User: How can a nanobody grip a site that mixes greasy side chains, exposed backbone and charges of both signs? The target is an ABM domain-containing protein from Actinomycetes.

Target sequence: MSNTLVIIAGFVAKPGQEQRLRAELTAMIAPSLAEEGCLGYHPYTDPTRADRMIIVEEWTDAEALDHHFSLPHFKQVAAALNEILAEPFSLRRLTDVPG

Starting nanobody: EVQLVESGGGLVQPGGSLTLSCAASGFTFSIAYMAWYRQAPGKKRELVAGIYPGDVTNYDDSVKGRFTISRDNAKNSVYLQMNSLRAEDTAVYYCARQTEYSDPETGYVWGQGTLVTVSS

Modelled complex:
Amino acid sequence: MSNTLVIIAGFVAKPGQEQRLRAELTAMIAPSLAEEGCLGYHPYTDPTRADRMIIVEEWTDAEALDHHFSLPHFKQVAAALNEILAEPFSLRRLTDVPG
Amino acid sequence: EVQLVESGGGLVQPGGSLTLSCAASGFTFSIAYMAWYRQAPGKKRELVAGIYPGDVTNYDDSVKGRFTISRDNAKNSVYLQMNSLRAEDTAVYYCARQTEYSDPETGYVWGQGTLVTVSS
Repeated sequence: MSNTLVIIAGFVAKPGQEQRLRAELTAMIAPSLAEEGCLGYHPYTDPTRADRMIIVEEWTDAEALDHHFSLPHFKQVAAALNEILAEPFSLRRLTDVPG
Repeated sequence: EVQLVESGGGLVQPGGSLTLSCAASGFTFSIAYMAWYRQAPGKKRELVAGIYPGDVTNYDDSVKGRFTISRDNAKNSVYLQMNSLRAEDTAVYYCARQTEYSDPETGYVWGQGTLVTVSS
């Protein structure tokens, strides 16, 4: 049985800000993976939309994710994204099939 | 399902203050981006303030320094403290929750709105 959290983060860049978005999300990889409770942190691009990216994240539990939100690298990037994104980024928790 | 219930709107004089509250239910509040939008007569609905997990905030330039957004994850609530109110702040204020990534055009859930009137 799995108690891990799987998060999909979604991002849409303003026109002309696509490379800045890629740079900011790339910068998140190493610091996030270094967190004790981070099991995965992998950005992906959308082959049909140059302005869209997602991050597939996996965390040991909700406490690990809350800790991530408290860290400077998260807060600094989230603040920088205010100038880059066309809309606020989203976070969605995926759940296991019940049973 | 998802519910957002605003309160705290009213009639106030220029220079006055109001606190808006939004009680939320039906989703994982602690990871949600929450926001206040407003719509004045004849204008488009516009962002006033937003707040991410970790209390990272953003504000429209017209309210910066006067309005403060906050959240209380234990109460599943979002607040908007509005100070130094001006006539141009008159609008219906909406609490908003960003939904799933898959549909950005319908990606918000809105409350019913609460009217703020700033008038001498």

Reply: It has to cover nonpolar surface without stranding polar groups. Every structure and outcome here is computed, and none is measured. Numbering runs sequentially along each chain, not by an antibody scheme. Each step edits the template, the best binder so far.

User: What verdict would you give p.Asn58Tyr?

Reply: Unfavourable; predicted binding falls sharply. In CDR2, binder Asn58 rests against target Asn82. The ring may be too bulky there, but the variant cannot be placed reliably.

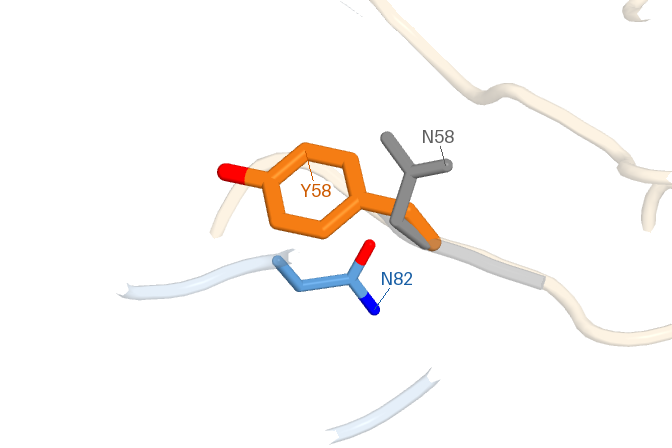
The p.Asn58Tyr variant is laid onto the earlier pose by target Asn82, with the old side chain gray, the new orange and the target blue. The close-ups each come from a single predicted structure, whose polar contacts are dashed; the discussion ignores those that don't recur across predictions.

User: True or false: p.Tyr52Val would outperform the template.

Reply: False, it is predicted to underperform badly. Binder Tyr52, in CDR2, covers target Pro88 and Phe89 and hydrogen-bonds to the latter's backbone. Valine lacks both ring and hydroxyl, which may explain why no dependable pose emerges.

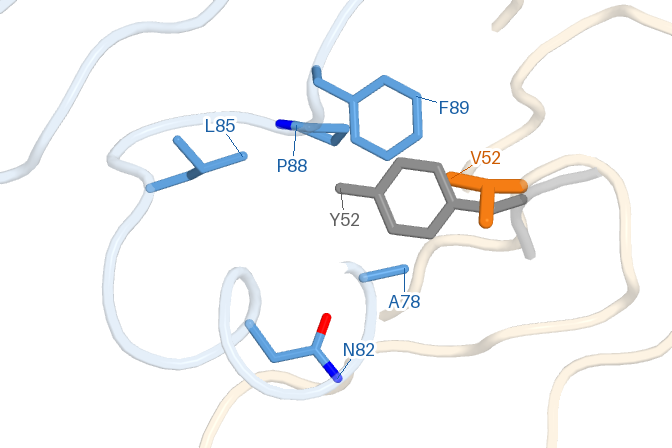
Here p.Tyr52Val appears with target Leu85, Pro88 and Phe89.

User: Estimate whether p.Tyr33Leu + p.Pro104Asp improves, impairs or maintains binding.

Reply: Likely impairs, with a large predicted loss. Binder Tyr33 in CDR1 leans on target Pro88, while Pro104 in CDR3 grazes target Glu87. The variant's placement is uncertain, and this step cannot separate the edits.

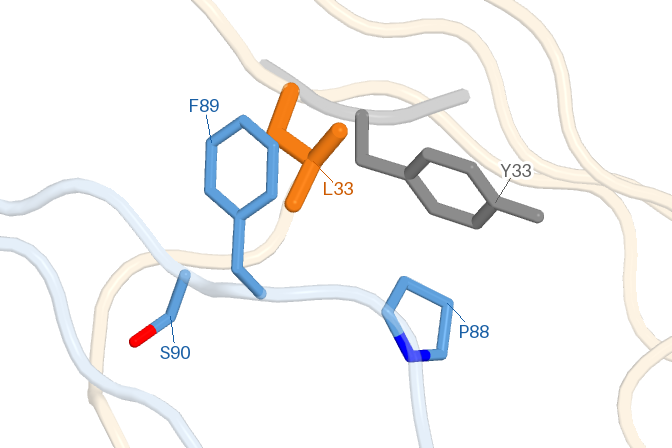
The p.Tyr33Leu edit is drawn with target Pro88, Phe89 and Ser90.

User: Your verdict on p.Tyr33Leu + p.Tyr52Ile?

Reply: Unfavourable; modelled binding drops steeply. Both binder rings that meet target Pro88 are gone, and no clear pose remains. Hydrophobicity alone seems insufficient.

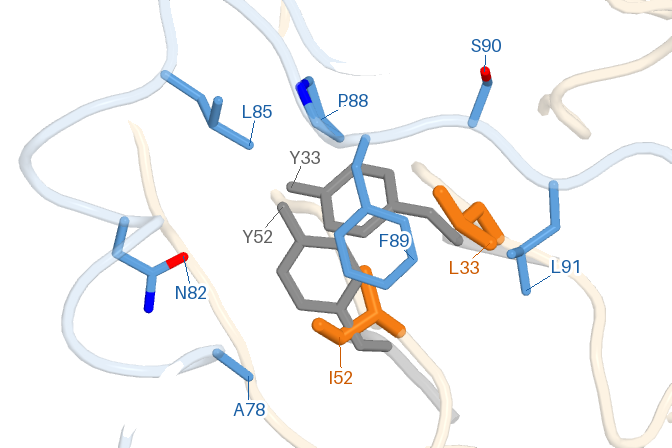
Target Pro88, Phe89 and Leu91 accompany p.Tyr33Leu + p.Tyr52Ile.

User: True or false: p.Thr57Ala would beat the template.

Reply: False, the two are expected to tie. Binder Thr57, in CDR2, hydrogen-bonds through its backbone to target Asn82. Alanine keeps no lasting contact, so that bond appears dispensable.

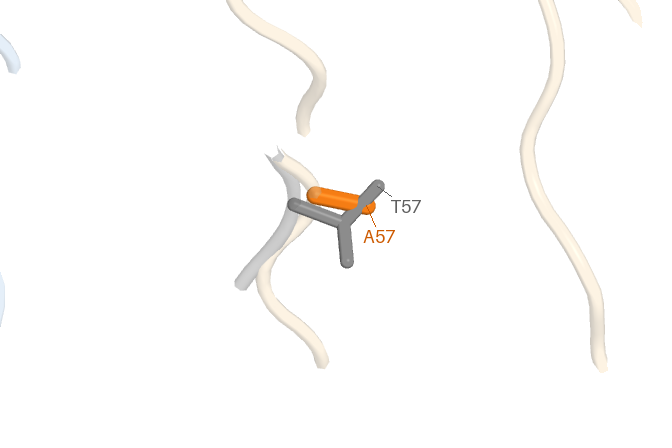
The p.Thr57Ala edit has no target residue near enough to draw.

User: What is your estimate for p.Tyr33Phe + p.Thr57Ile?

Reply: It likely impairs binding, by the prediction. Binder Phe33 still meets target Pro88, Ile57 only brushes target Asn82, and binder Pro53 gains target Leu91. The missing hydroxyl could matter, but so could the isoleucine.

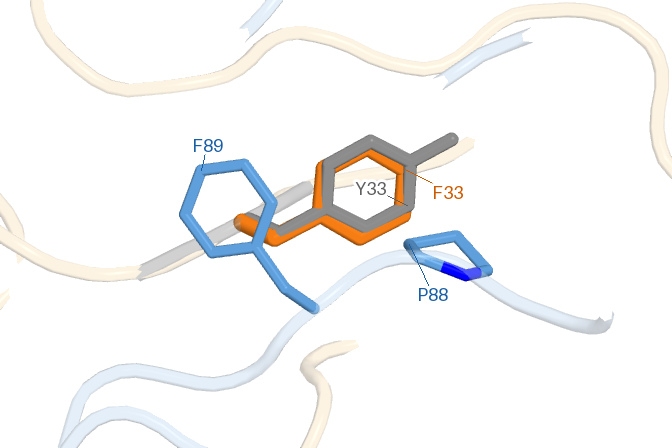
The p.Tyr33Phe edit sits beside target Pro88 and Phe89.

User: How would you judge p.Pro104Ala?

Reply: Neutral; predicted binding is flat. This position trades a faint touch on target Glu87 for one on target Arg52. Binder Thr106 gains a hydrogen bond to target Glu87, without evident benefit.

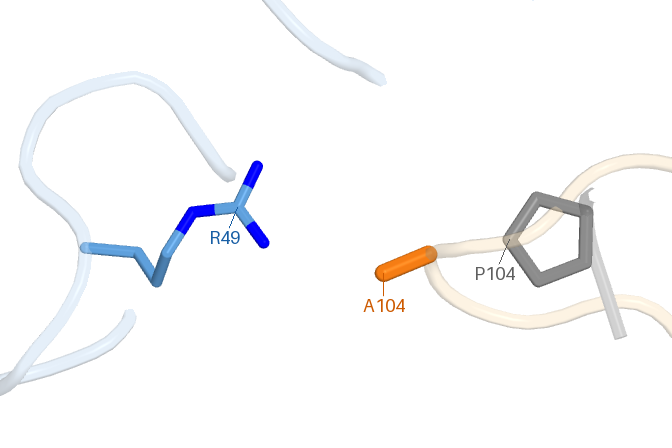
Target Arg49 is drawn with p.Pro104Ala, the old binder laid onto the new pose.

User: True or false: p.Ile31Val would outperform the template.

Reply: False, it is expected to underperform. Binder Ile31, in CDR1, spans target Phe69, Leu91 and Arg92. Valine, a carbon smaller, retains only Phe69, suggesting that reach matters here.

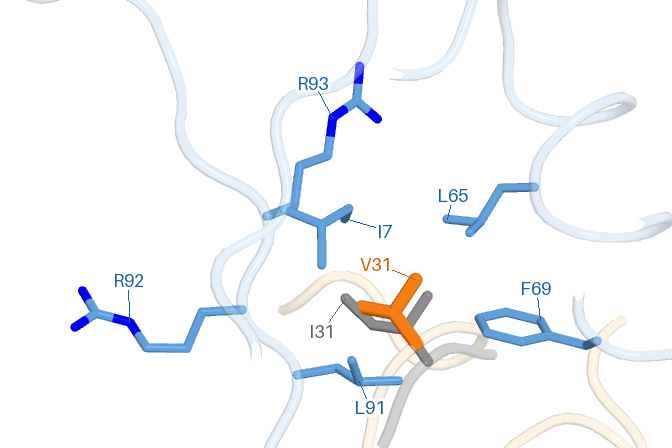
Here p.Ile31Val appears with target Phe69, Leu91 and Arg92.

User: Estimate the effect of p.Tyr33Phe + p.Tyr52Arg.

Reply: It is predicted to impair binding severely. The binder's tyrosines enclose target Pro88, whereas this variant has no trustworthy pose. Flexible, charged arginine may replace a ring poorly, though neither edit is isolated.

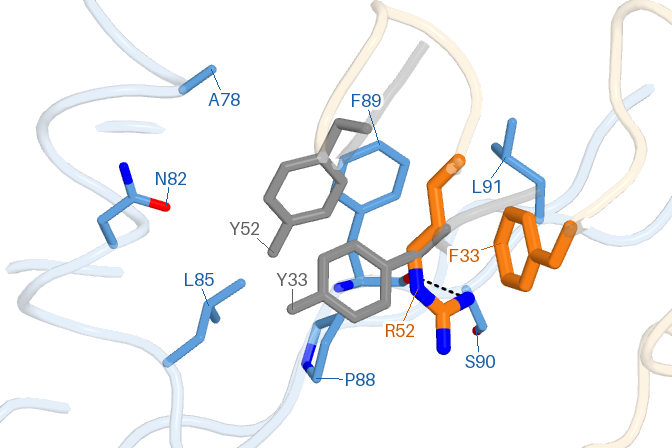
Target Asn82, Pro88 and Phe89 are shown with p.Tyr33Phe + p.Tyr52Arg.

User: What verdict does p.Ile31Val + p.Glu100Lys get?

Reply: Unfavourable; computed binding goes down. Valine again loses target Leu91 and Arg92, while CDR3 position 100 stays against Arg92 despite its reversed charge. Binder Gly54 loses its backbone hydrogen bond to target Lys75, and binder Gln98 its packing against target Pro88. Valine alone fares similarly, so lysine's share is unclear.

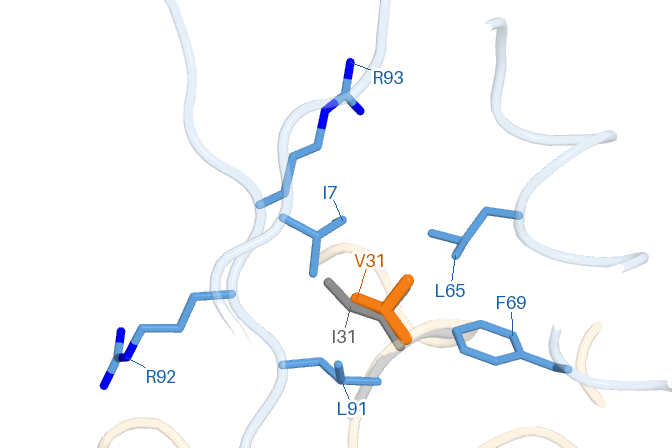
The p.Ile31Val edit is pictured among target Phe69, Leu91 and Arg92.

User: True or false: p.Pro104Ser would surpass the template.

Reply: False, a tie is predicted. Proline's glancing contact with target Glu87 disappears and serine finds no stable partner, which suggests a peripheral position.

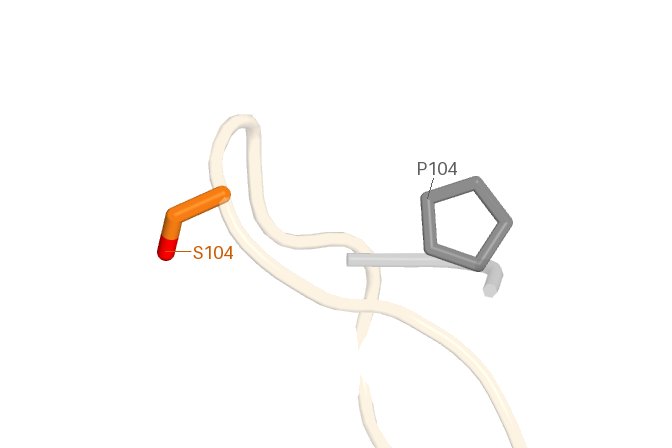
For p.Pro104Ser, the old binder is laid onto the new pose, with no target residue close enough to draw.

User: Does p.Tyr33Leu alone improve, impair or maintain binding?

Reply: Likely impairs; the computed loss is large. Without the ring against target Pro88, the binder has no convincing placement. This edit could by itself account for both earlier pairs containing it.

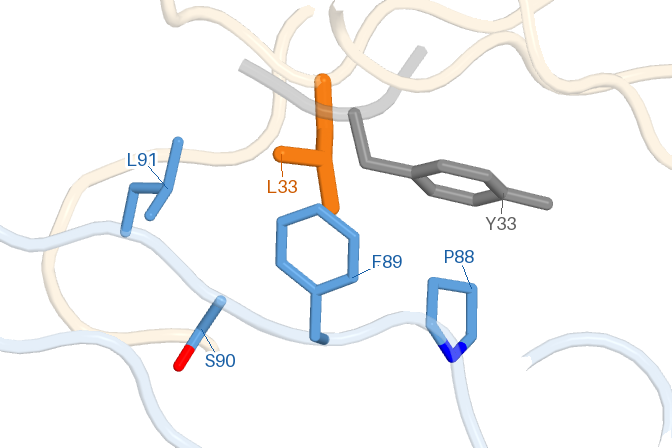
Target Pro88, Phe89, Ser90 and Leu91 appear with p.Tyr33Leu.

User: Your verdict on p.Gln98Arg + p.Tyr101Asp?

Reply: Favourable; predicted binding goes up, and this CDR3 variant replaces the starting design as the template. Binder Arg98 keeps glutamine's packing against target Pro88 and the hydrogen bond to its backbone, but leaves target Ser90. Binder Asp101 gives up tyrosine's packing and hydrogen bond with target Arg52. Binder Tyr108 gains a hydrogen bond to target Glu87, while binder Thr57 loses its bond to target Asn82. The new charges may complement target Glu87 and Arg52, but neither edit can be credited separately.

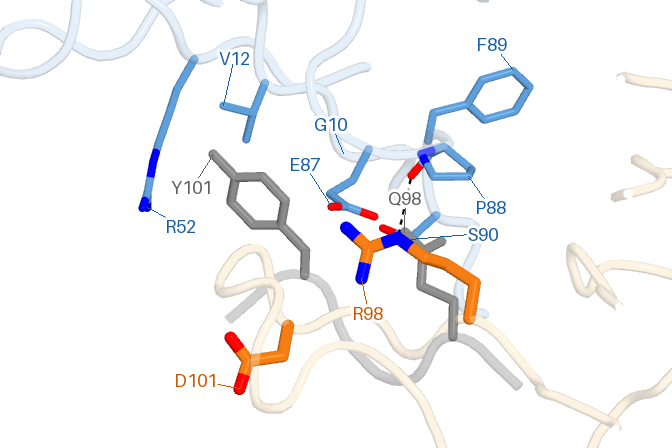
Here p.Gln98Arg + p.Tyr101Asp is shown with target Arg52, Glu87, Pro88 and Ser90.

User: True or false: p.Tyr33Met would outperform this template.

Reply: False, it is predicted to fall far short. Methionine still touches target Pro88, but binder Ile31 loses target Leu91 and Arg92, and binder Gly54 its bond to target Lys75. Tyrosine's rigid ring may help seat the wider interface.

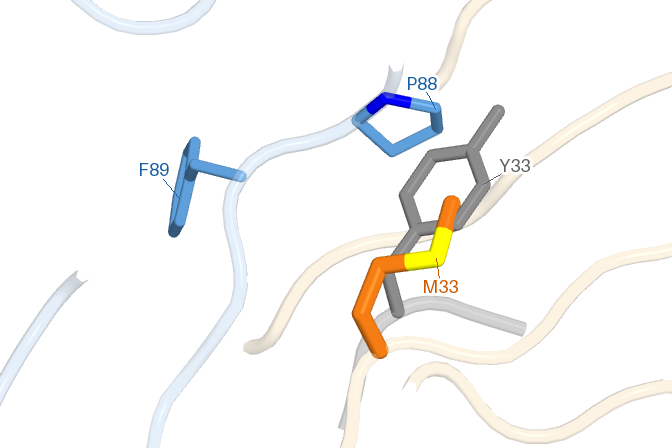
The p.Tyr33Met edit lies beside target Pro88 and Phe89.

User: Estimate the effect of p.Tyr52Leu + p.Val56Tyr.

Reply: It is expected to impair binding greatly. Binder Leu52 retains target Pro88 and Phe89 but lacks the backbone hydrogen bond. In CDR2, Val56 nestles against target Lys75, Ala78 and Ala79; tyrosine keeps Ala78 and reaches target Leu81, Asn82, Leu85, Pro88 and Phe89. The binder shifts, its Pro53 gaining target Leu91 and its Arg98 bonding to target Phe89's backbone, while hydrogen bonds to target Lys75 and Glu87 vanish. The added contacts apparently cannot compensate, and either edit could be responsible.

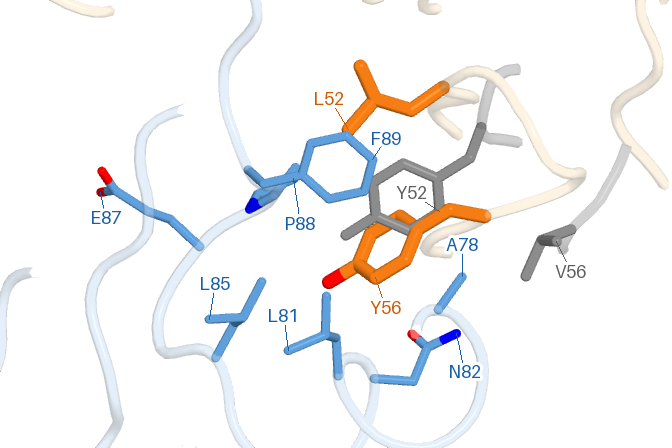
Target Ala78, Asn82, Pro88 and Phe89 accompany p.Tyr52Leu + p.Val56Tyr.

User: What verdict would you give p.Pro53Met?

Reply: Unfavourable; modelled binding falls heavily. This CDR2 proline meets target Phe69. Methionine adds target Phe74, Phe89 and Leu91, but binder Ile31 loses target Leu91 and Arg92. The longer chain may displace its neighbour, or the loop may need proline's stiffness.

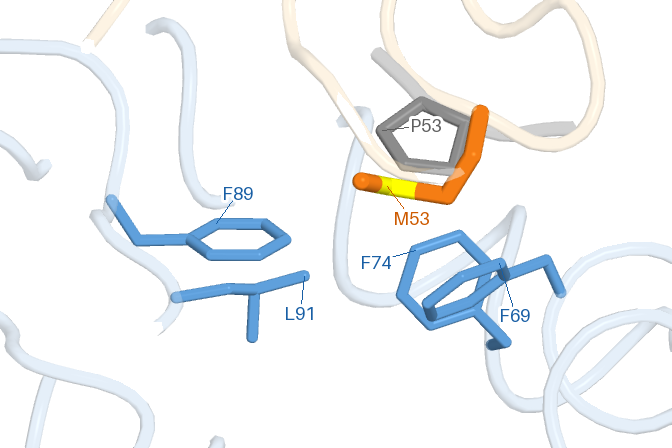
The p.Pro53Met edit is drawn among target Phe69, Phe74, Phe89 and Leu91.

User: True or false: p.Ser30Tyr would beat the template.

Reply: False, they tie in the prediction, so serine stays. Binder Ser30, in CDR1, skims target Phe69, whereas tyrosine lies against target Leu65 and Phe69. The contacts do not explain why this brings no gain.

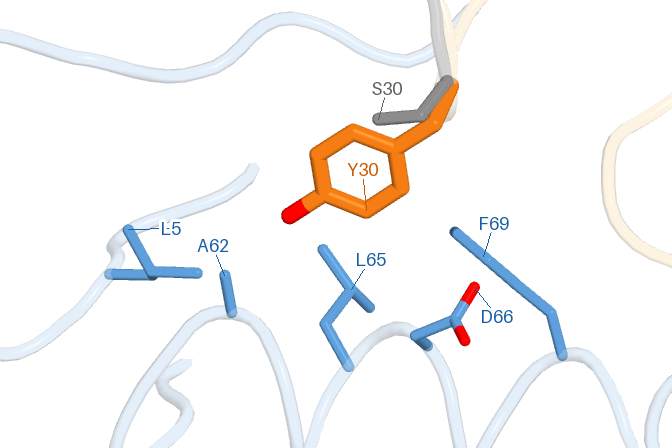
Here p.Ser30Tyr appears with target Leu65, Asp66 and Phe69.

User: Does p.Val56Gln improve, impair or maintain binding?

Reply: Likely impairs, by a wide predicted margin. Of valine's partners on the target helix, glutamine keeps only Ala78. The binder also loses its hydrogen bonds to target Lys75 and Phe89, and its Ile31 leaves target Arg92. A longer, polar chain seems ill suited to this alanine patch.

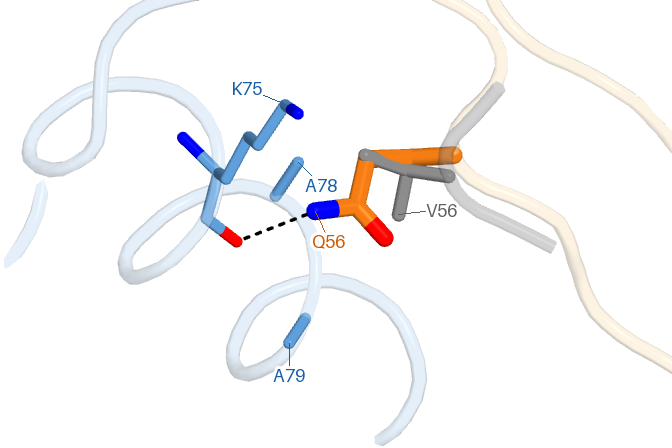
Target Lys75, Ala78 and Ala79 are shown with p.Val56Gln.

User: How would you judge p.Ser102Trp?

Reply: Favourable; predicted binding rises, and the edit joins the template. Binder Ser102, in CDR3, hardly reaches target Val12 and Arg52. Tryptophan settles against both and target Ile54, its broad ring plausibly burying nonpolar strand surface.

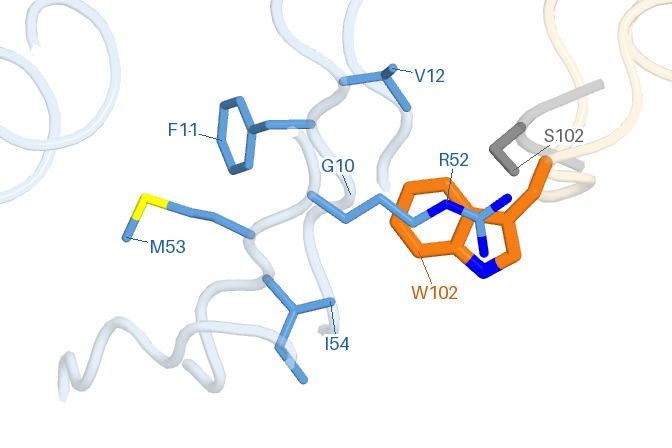
The p.Ser102Trp edit is pictured with target Val12, Arg52 and Ile54.

User: Which design is best overall?

Reply: The one carrying p.Gln98Arg + p.Tyr101Asp + p.Ser102Trp. Its predicted binding is far better than the starting design's, and its confidently modelled interface again includes binder Thr57's bond to target Asn82.

Final sequence: EVQLVESGGGLVQPGGSLTLSCAASGFTFSIAYMAWYRQAPGKKRELVAGIYPGDVTNYDDSVKGRFTISRDNAKNSVYLQMNSLRAEDTAVYYCARRTEDWDPETGYVWGQGTLVTVSS

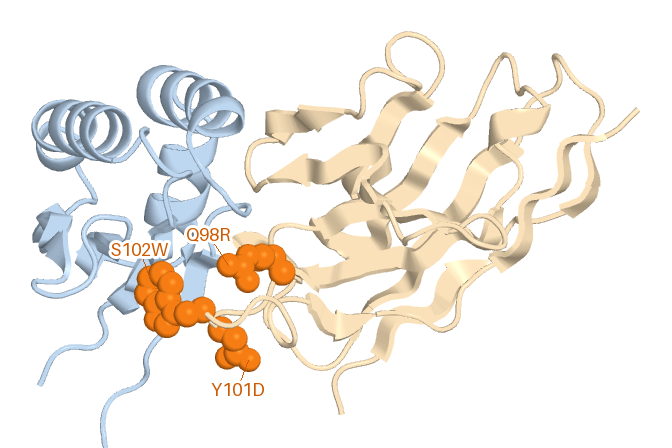
The whole final complex shows the target pale blue, the binder pale orange and the changed side chains as orange spheres.

User: What does this target want from a binder?

Reply: The predictions favour tyrosines at binder positions 33 and 52 around target Pro88, with Tyr52 bonding to target Phe89's backbone. They favour closely fitted nonpolar side chains nearby: isoleucine at 31 reaching target Leu91 and Arg92, proline at 53 on target Phe69, and valine at 56 on the target's helical alanines. Binder Gly54 and Asn58 remain against target Lys75 and Asn82. In CDR3, they favour Arg98 together with Asp101, and a large aromatic, Trp102, over target Val12, Arg52 and Ile54.

Binder positions 30, 57 and 104 tolerate the single edits tried. The predictions argue against replacing either central tyrosine, shortening Ile31, or enlarging positions 53, 56 and 58, especially when new contacts come at the expense of established ones.